The target is a glutaredoxin family protein. Its binding site is mostly helical, with hydrophobic side chains lying among acidic and other polar ones.

Target sequence: MGHIIFYTQPNCSLCDDAKLQISFAQEDINIKVTEVNIQQDDVLNELYCLSVPVLIDKDTGETIQEGNIDFVTIINFFESKYE

The starting design is a 70-residue minibinder: HLSPQEQRIFRLLKRFIAQFVRVMKKQGHVDKAAIMRMTEQVIRRQLPGMSERGVQDMLSDLEEHANSLQ

Modelled complex:
Amino acid sequence: MGHIIFYTQPNCSLCDDAKLQISFAQEDINIKVTEVNIQQDDVLNELYCLSVPVLIDKDTGETIQEGNIDFVTIINFFESKYE
Amino acid sequence: HLSPQEQRIFRLLKRFIAQFVRVMKKQGHVDKAAIMRMTEQVIRRQLPGMSERGVQDMLSDLEEHANSLQ
């Protein structure tokens, strides 16, 4: 079972789009999502404020995708790693 | 004819469109332009070697699919 850390922030249309894309991927593959609001941590905000939305594989720390998120990239990432 | 990879992306996009239309109908409106914009983004990212004509042909087929779901 894959696990995504989803770095996001409020008032972010790309982040809202990313939530939808993640939900589409969850219909095809079994993944858990941990949503993290970067505005609640100064270090995270400095790190990601220009990059959100950012999807990280929690198990490896690898960046899955950032910016314009699409569900096919998410599916491909987990199929290629856990096959 | 489409390659196996192109066929896979096409099938995934047909399911994505059906889900997106279903969600938008529950919200009271279907924004087909948004559906097709997101669909095109997926095609271009996942099938970067496809010709412009191939992209437009695939988008046309997927738009007909979206129209059929109204």

Binder helices 1 and 2 face the site, which includes target Phe24, Phe71 and Val72. Each trial changes the best design so far, called the template, and is compared with it. Every structure here, and every gain, loss or tie, is computed rather than measured.

## Trial 1: Gln19Phe

Problem. Binder Gln19, in helix 1, lies against target Phe24 and Glu27 and hydrogen-bonds to the latter. In the model, does Gln19Phe tighten or loosen the complex?

Solution. It tightens the modelled complex greatly, and the variant becomes the template. Phe19 keeps both neighbours but gives up the hydrogen bond. Elsewhere, binder Arg15 meets target Phe24, binder Phe16 reaches target Gln21, and binder Arg37 pairs with target Asp17, while helix 2 loses contacts with target Val72 and Asn76. An aromatic ring probably covers target Phe24 better than a polar amide does.

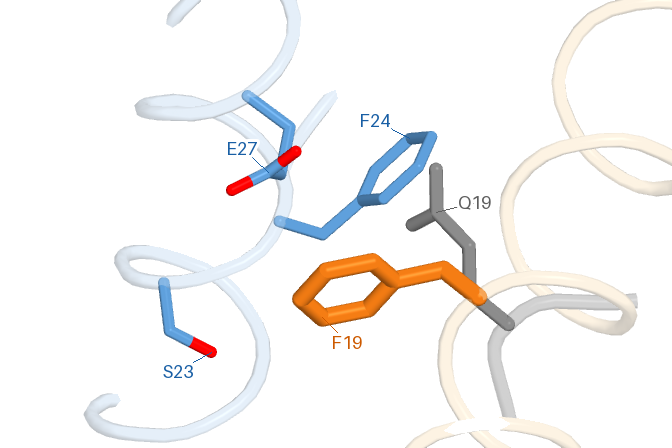
Gln19Phe, with the old side chain in gray, the new one in orange, and target Ser23, Phe24 and Glu27 in blue. Only one of the repeated predictions is pictured each time, with dashes for its possible hydrogen bonds; the discussion ignores those that don't recur across predictions.

## Trial 2: Phe16Trp

Problem. Binder Phe16, in helix 1, rests on target Gln21, Phe24 and Phe71. What does Phe16Trp do to affinity?

Solution. It reduces predicted affinity, so the template stands. Trp16 keeps those contacts and adds target Leu20, while binder Phe20 comes away from target Phe24. The larger ring may crowd this part of the interface.

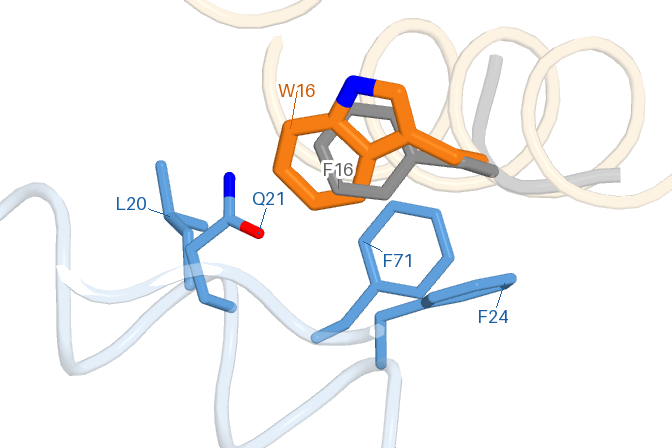
Phe16Trp beside target Leu20, Gln21, Phe24 and Phe71.

## Trial 3: Leu12Met

Problem. Binder Leu12, in helix 1, contacts target Phe71. If the template acquires Leu12Met, which way does binding move?

Solution. Probably nowhere: predicted binding stays about level, and Leu12 remains. Met12 touches target Val72 as well as Phe71. Either hydrophobic side chain seems adequate, and methionine's extra reach may be offset by its flexibility.

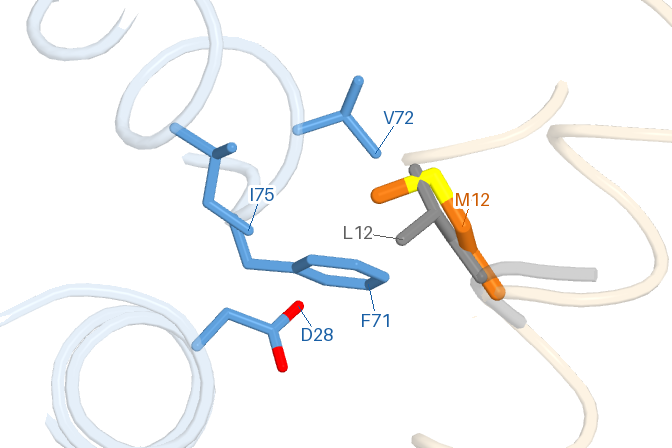
Leu12Met with target Asp28, Phe71, Val72 and Ile75.

## Trial 4: Phe16Leu

Problem. The ring of binder Phe16 sits against target Gln21, Phe24 and Phe71. How would you describe the impact of Phe16Leu on binding?

Solution. Strongly negative, by prediction, so Phe16 stays. Leu16 still meets target Phe24 and Phe71 but misses Gln21, and binder Phe20 loses touch with target Phe24. In this template, the smaller side chain may leave the space poorly filled.

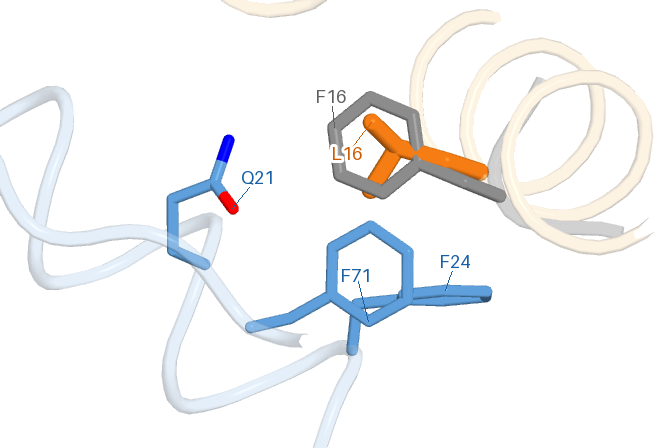
Phe16Leu among target Gln21, Phe24 and Phe71.

## Trial 5: Gln41Arg

Problem. Binder Gln41, in helix 2, only grazes target Asp17 and Asn68. Does Gln41Arg make the modelled complex tighter or looser?

Solution. The modelled complex loosens, and the change is dropped. Arg41 forms a salt bridge with target Asp17, which looks favorable, so the contacts do not explain the result. A new charge pair does not guarantee a gain.

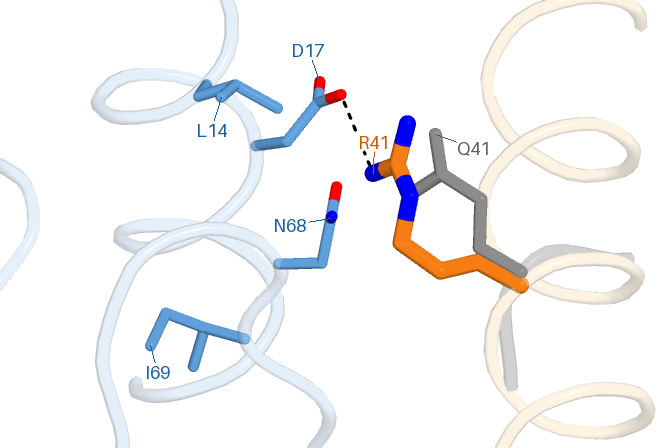
Gln41Arg near target Leu14, Asp17, Asn68 and Ile69.

## Trial 6: Leu13Asn

Problem. Binder Leu13, in helix 1, leans on target Phe71. What happens to affinity with Leu13Asn?

Solution. Predicted affinity falls, and the template keeps Leu13. Asn13 hardly reaches target Phe71. A small polar amide is probably a poor substitute for leucine beside a hydrophobic ring.

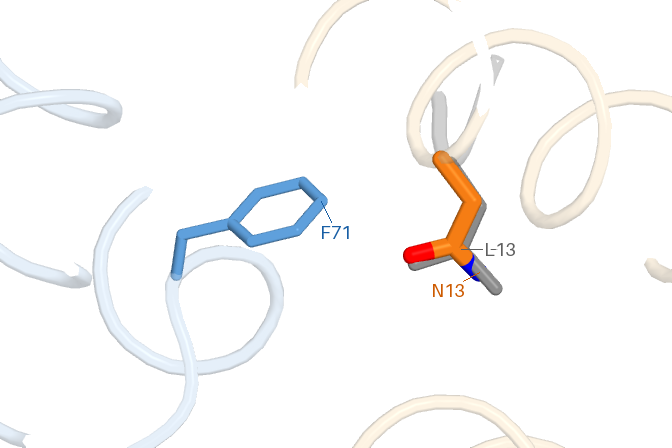
Leu13Asn next to target Phe71.

## Trial 7: Ala34Arg/Arg45Lys

Problem. In helix 2, binder Ala34 has no lasting contact with the target, and binder Arg45 just brushes target Gln65, Asn68 and Asp70. Suppose the template takes on Ala34Arg/Arg45Lys: in which direction does binding go?

Solution. Upward, the model predicts, and both changes enter the template. Arg34 forms a salt bridge with target Asp17 and lies against target Leu20, and binder Met38 also meets Asp17. Lys45 only skims target Gln65, Asp70 and Thr73. Arginine's charge and long stem plausibly suit position 34, but the changes come together, so neither can claim the credit.

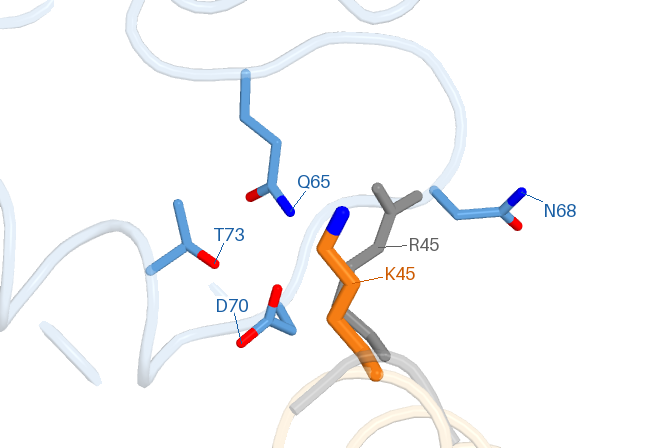
Arg45Lys with target Gln65, Asn68, Asp70 and Thr73.

## Trial 8: Gln46Leu

Problem. Binder Gln46, in helix 2, hydrogen-bonds to target Asp70 and Thr73 and touches target Val72. What is the impact of Gln46Leu on binding?

Solution. The predicted impact is negative, and Gln46 is retained. Leu46 contacts target Asp70 and Val72, but its side chain cannot hydrogen-bond. Binder Ile9 and Val42 lose their contacts with target Val72 and Phe71, respectively. Binder Lys45 gains a salt bridge to target Asp70 and a hydrogen bond to the backbone of target Asn68, apparently too little to replace what glutamine provides.

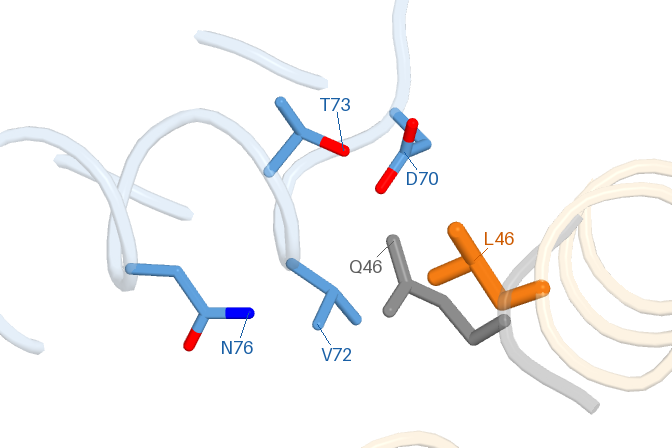
Gln46Leu beside target Asp70, Val72, Thr73 and Asn76.

## Trial 9: Val42Trp

Problem. Binder Val42, in helix 2, sits against target Phe71. In the model, does Val42Trp tighten or loosen the complex?

Solution. It loosens the modelled complex greatly, so Val42 stays. The variant cannot be placed reliably on the target, which leaves its contacts unknown. Tryptophan may simply be too bulky for the space valine occupies.

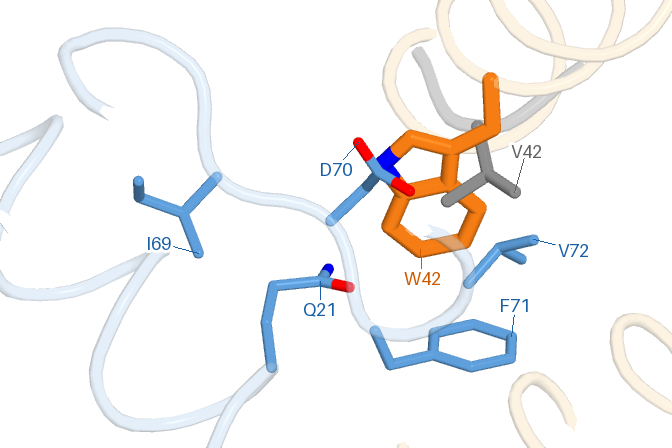
Val42Trp with target Gln21, Ile69, Asp70, Phe71 and Val72.

## Trial 10: Phe20Leu

Problem. Binder Phe20, in helix 1, contacts the target's own Leu20 and Phe24. What does Phe20Leu do to affinity?

Solution. It raises predicted affinity and joins the template. The new leucine keeps only the contact with target Leu20. Binder Phe19 now reaches target Ser23, and binder Arg22 forms a salt bridge with target Glu27, while binder Arg8 loses its bridge to target Glu79 and binder Arg34 leaves target Leu20. The smaller side chain may let this end of helix 1 settle more comfortably.

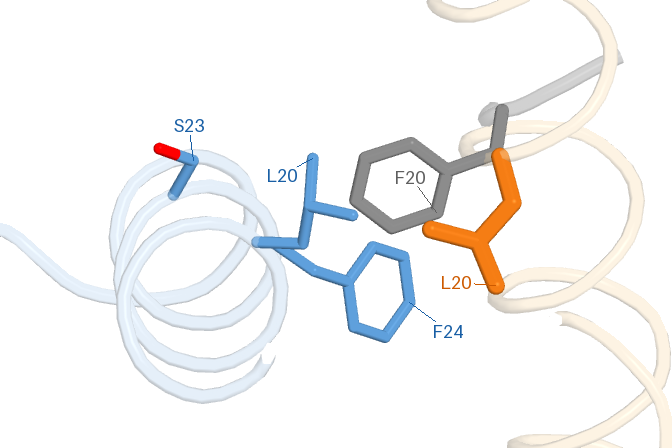
Phe20Leu facing target Leu20, Ser23 and Phe24.

## Trial 11: Phe16Asp

Problem. Binder Phe16 still lies against target Gln21, Phe24 and Phe71. If the template acquires Phe16Asp, which way does binding move?

Solution. Sharply downward in the prediction, so the template is unchanged. Asp16 touches target Phe24 and Phe71 but not Gln21. Among other shifts, binder Leu13 parts from target Phe71 and binder Arg8 from target Asn76. Burying a negative charge between aromatic rings is probably costly, especially on an already acidic surface.

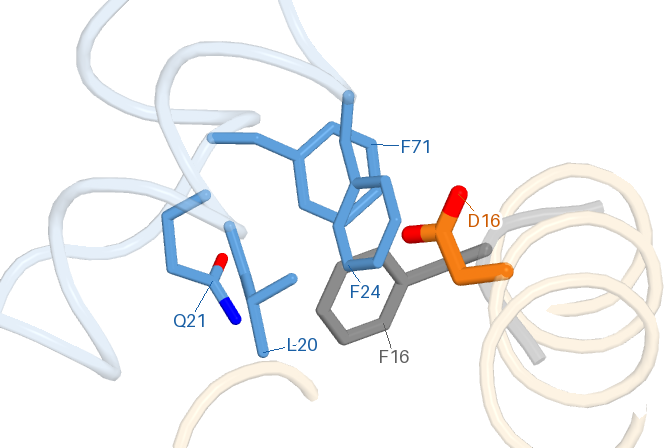
Phe16Asp among target Leu20, Gln21, Phe24 and Phe71.

## Trial 12: Phe16Ile/Gln46Arg

Problem. Binder Phe16 contacts target Gln21, Phe24 and Phe71, while binder Gln46 hydrogen-bonds to target Asp70 and Thr73 and touches Val72. How would you describe the impact of Phe16Ile/Gln46Arg?

Solution. Strongly negative for predicted binding, and neither change is kept. No dependable arrangement of the complex emerges. Branched isoleucine may fit badly, or arginine may be too long for glutamine's place, but this trial cannot separate the two.

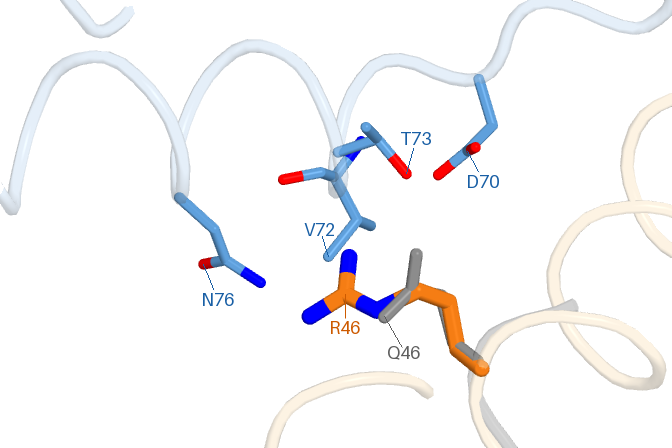
Gln46Arg near target Asp70, Val72, Thr73 and Asn76, with the variant overlaid on the template's pose.

## Trial 13: Leu13Phe

Problem. Binder Leu13 rests on target Phe71. Is the modelled complex tighter or looser with Leu13Phe?

Solution. It is predicted to be looser, so Leu13 remains. Phe13 still meets target Phe71, and helix 2 gains contacts with target Gln21 and Asp70. However, binder Arg8 loses its hydrogen bond to target Asn76, and binder Ile9 leaves target Val72. The bigger ring may nudge the start of helix 1 away.

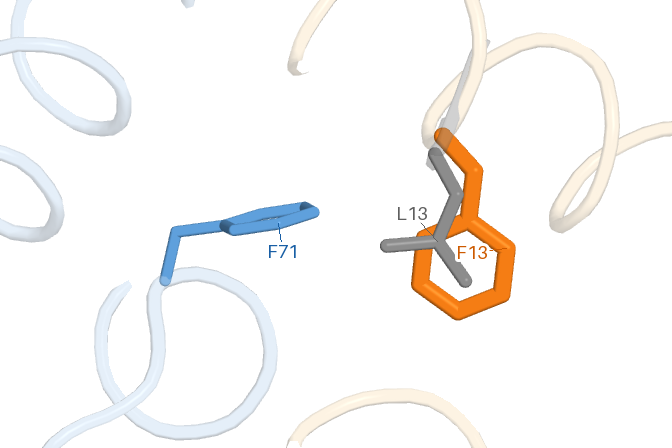
Leu13Phe beside target Phe71.

## Trial 14: Arg8Lys

Problem. Binder Arg8, early in helix 1, hydrogen-bonds to target Asn76. What does Arg8Lys do to affinity?

Solution. It leaves predicted affinity about the same, and the template keeps Arg8. Lys8 makes no persistent contact with the target, which suggests that the hydrogen bond contributes little.

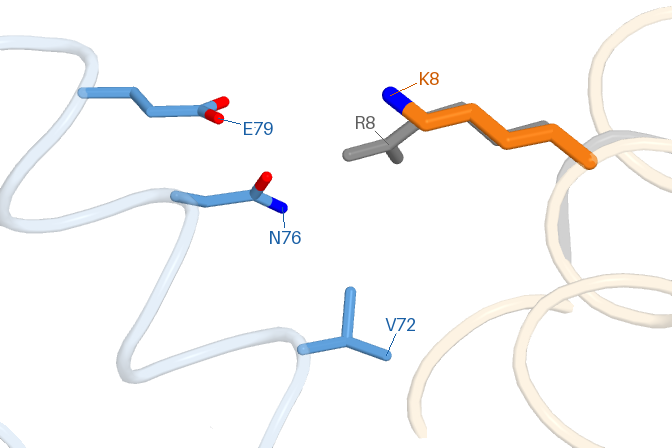
Arg8Lys with target Val72, Asn76 and Glu79.

## Trial 15: Leu13Pro/Phe16Ala

Problem. Binder Leu13 and Phe16 both touch target Phe71, and Phe16 also meets target Gln21 and Phe24. Should the template acquire Leu13Pro/Phe16Ala, where does binding go?

Solution. Predicted binding drops steeply, and both changes are discarded. The model finds no trustworthy placement for the binder. Proline tends to disrupt helices and alanine removes a large hydrophobic surface, so either or both could be responsible.

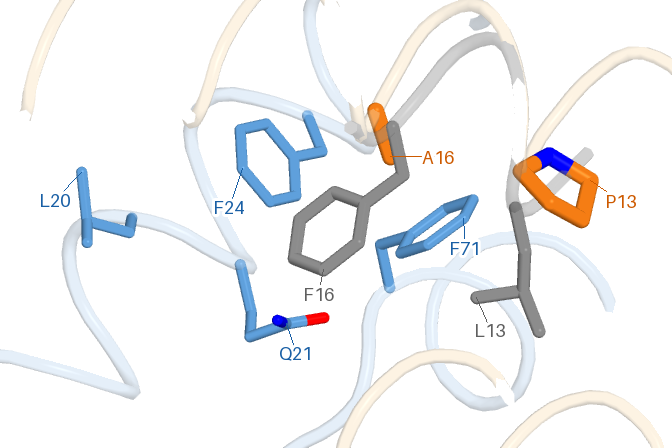
Leu13Pro/Phe16Ala with target Leu20, Gln21, Phe24 and Phe71.

## Trial 16: Phe16Leu

Problem. Binder Phe16 touches target Gln21, Phe24 and Phe71, as in trial 4, but the template now also carries Phe20Leu/Ala34Arg/Arg45Lys. What is the impact of Phe16Leu here?

Solution. Negligible, according to the prediction, and Phe16 stays. Leu16 again meets target Phe24 and Phe71 but not Gln21. This time binder Met38 picks up target Gln21, perhaps compensating, while binder Arg8 loses target Asn76. The contrast with trial 4 suggests that the cost of a change depends on its surroundings, though no trial isolates which intervening change matters.

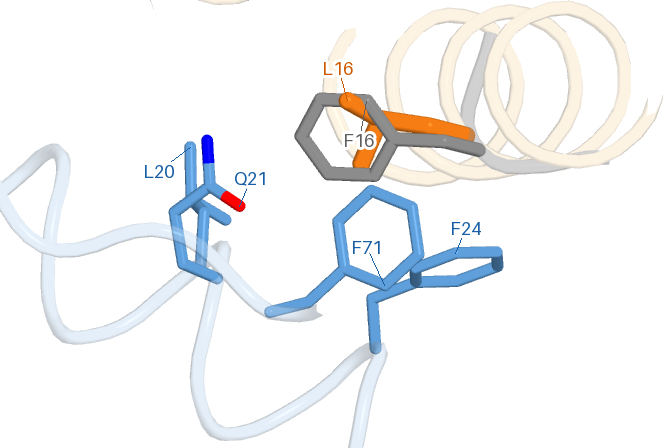
Phe16Leu beside target Leu20, Gln21, Phe24 and Phe71.

## What this target wants

The best design is that of trial 10. It carries Gln19Phe/Phe20Leu/Ala34Arg/Arg45Lys, has a confidently modelled interface, and is predicted to bind far better than the start.

Final sequence: HLSPQEQRIFRLLKRFIAFLVRVMKKQGHVDKARIMRMTEQVIRKQLPGMSERGVQDMLSDLEEHANSLQ

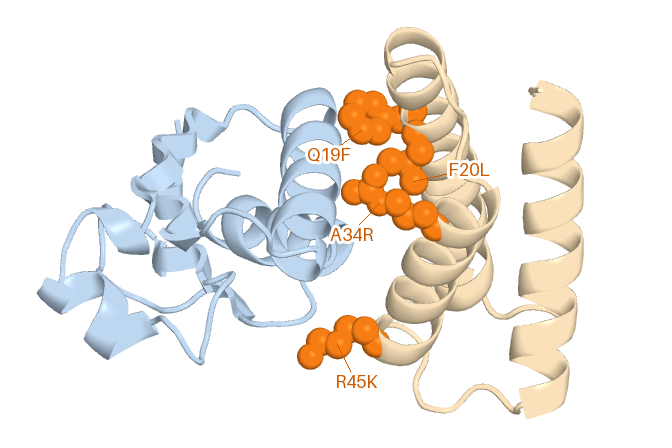
The whole final complex, with the target in pale blue, the binder in pale orange, and side chains that differ from the start as orange spheres.

The predictions favor hydrophobic side chains of well-matched size over target Leu20, Phe24 and Phe71. On binder helix 1, that means phenylalanine at 19, leucine at 13 and 20, and leucine or methionine at 12. Phenylalanine is the dependable choice at 16, where leucine matches it only in the later template. Position 8 accepts arginine or lysine.

On helix 2, they favor a compact valine at 42 and a hydrogen-bonding glutamine at 46, facing target Asp70 and Thr73. Around the edge, binder Arg15, Arg22 and Arg34 pair with target Asp28, Glu27 and Asp17, respectively. None of these arginines is tested alone, and the gain with Arg34 comes alongside Lys45.

The predictions argue against extra bulk at binder positions 13, 16 and 42, asparagine at 13, aspartate at 16 and leucine at 46, as well as the pairs Phe16Ile/Gln46Arg and Leu13Pro/Phe16Ala. They also disfavor arginine at 41, despite its salt bridge.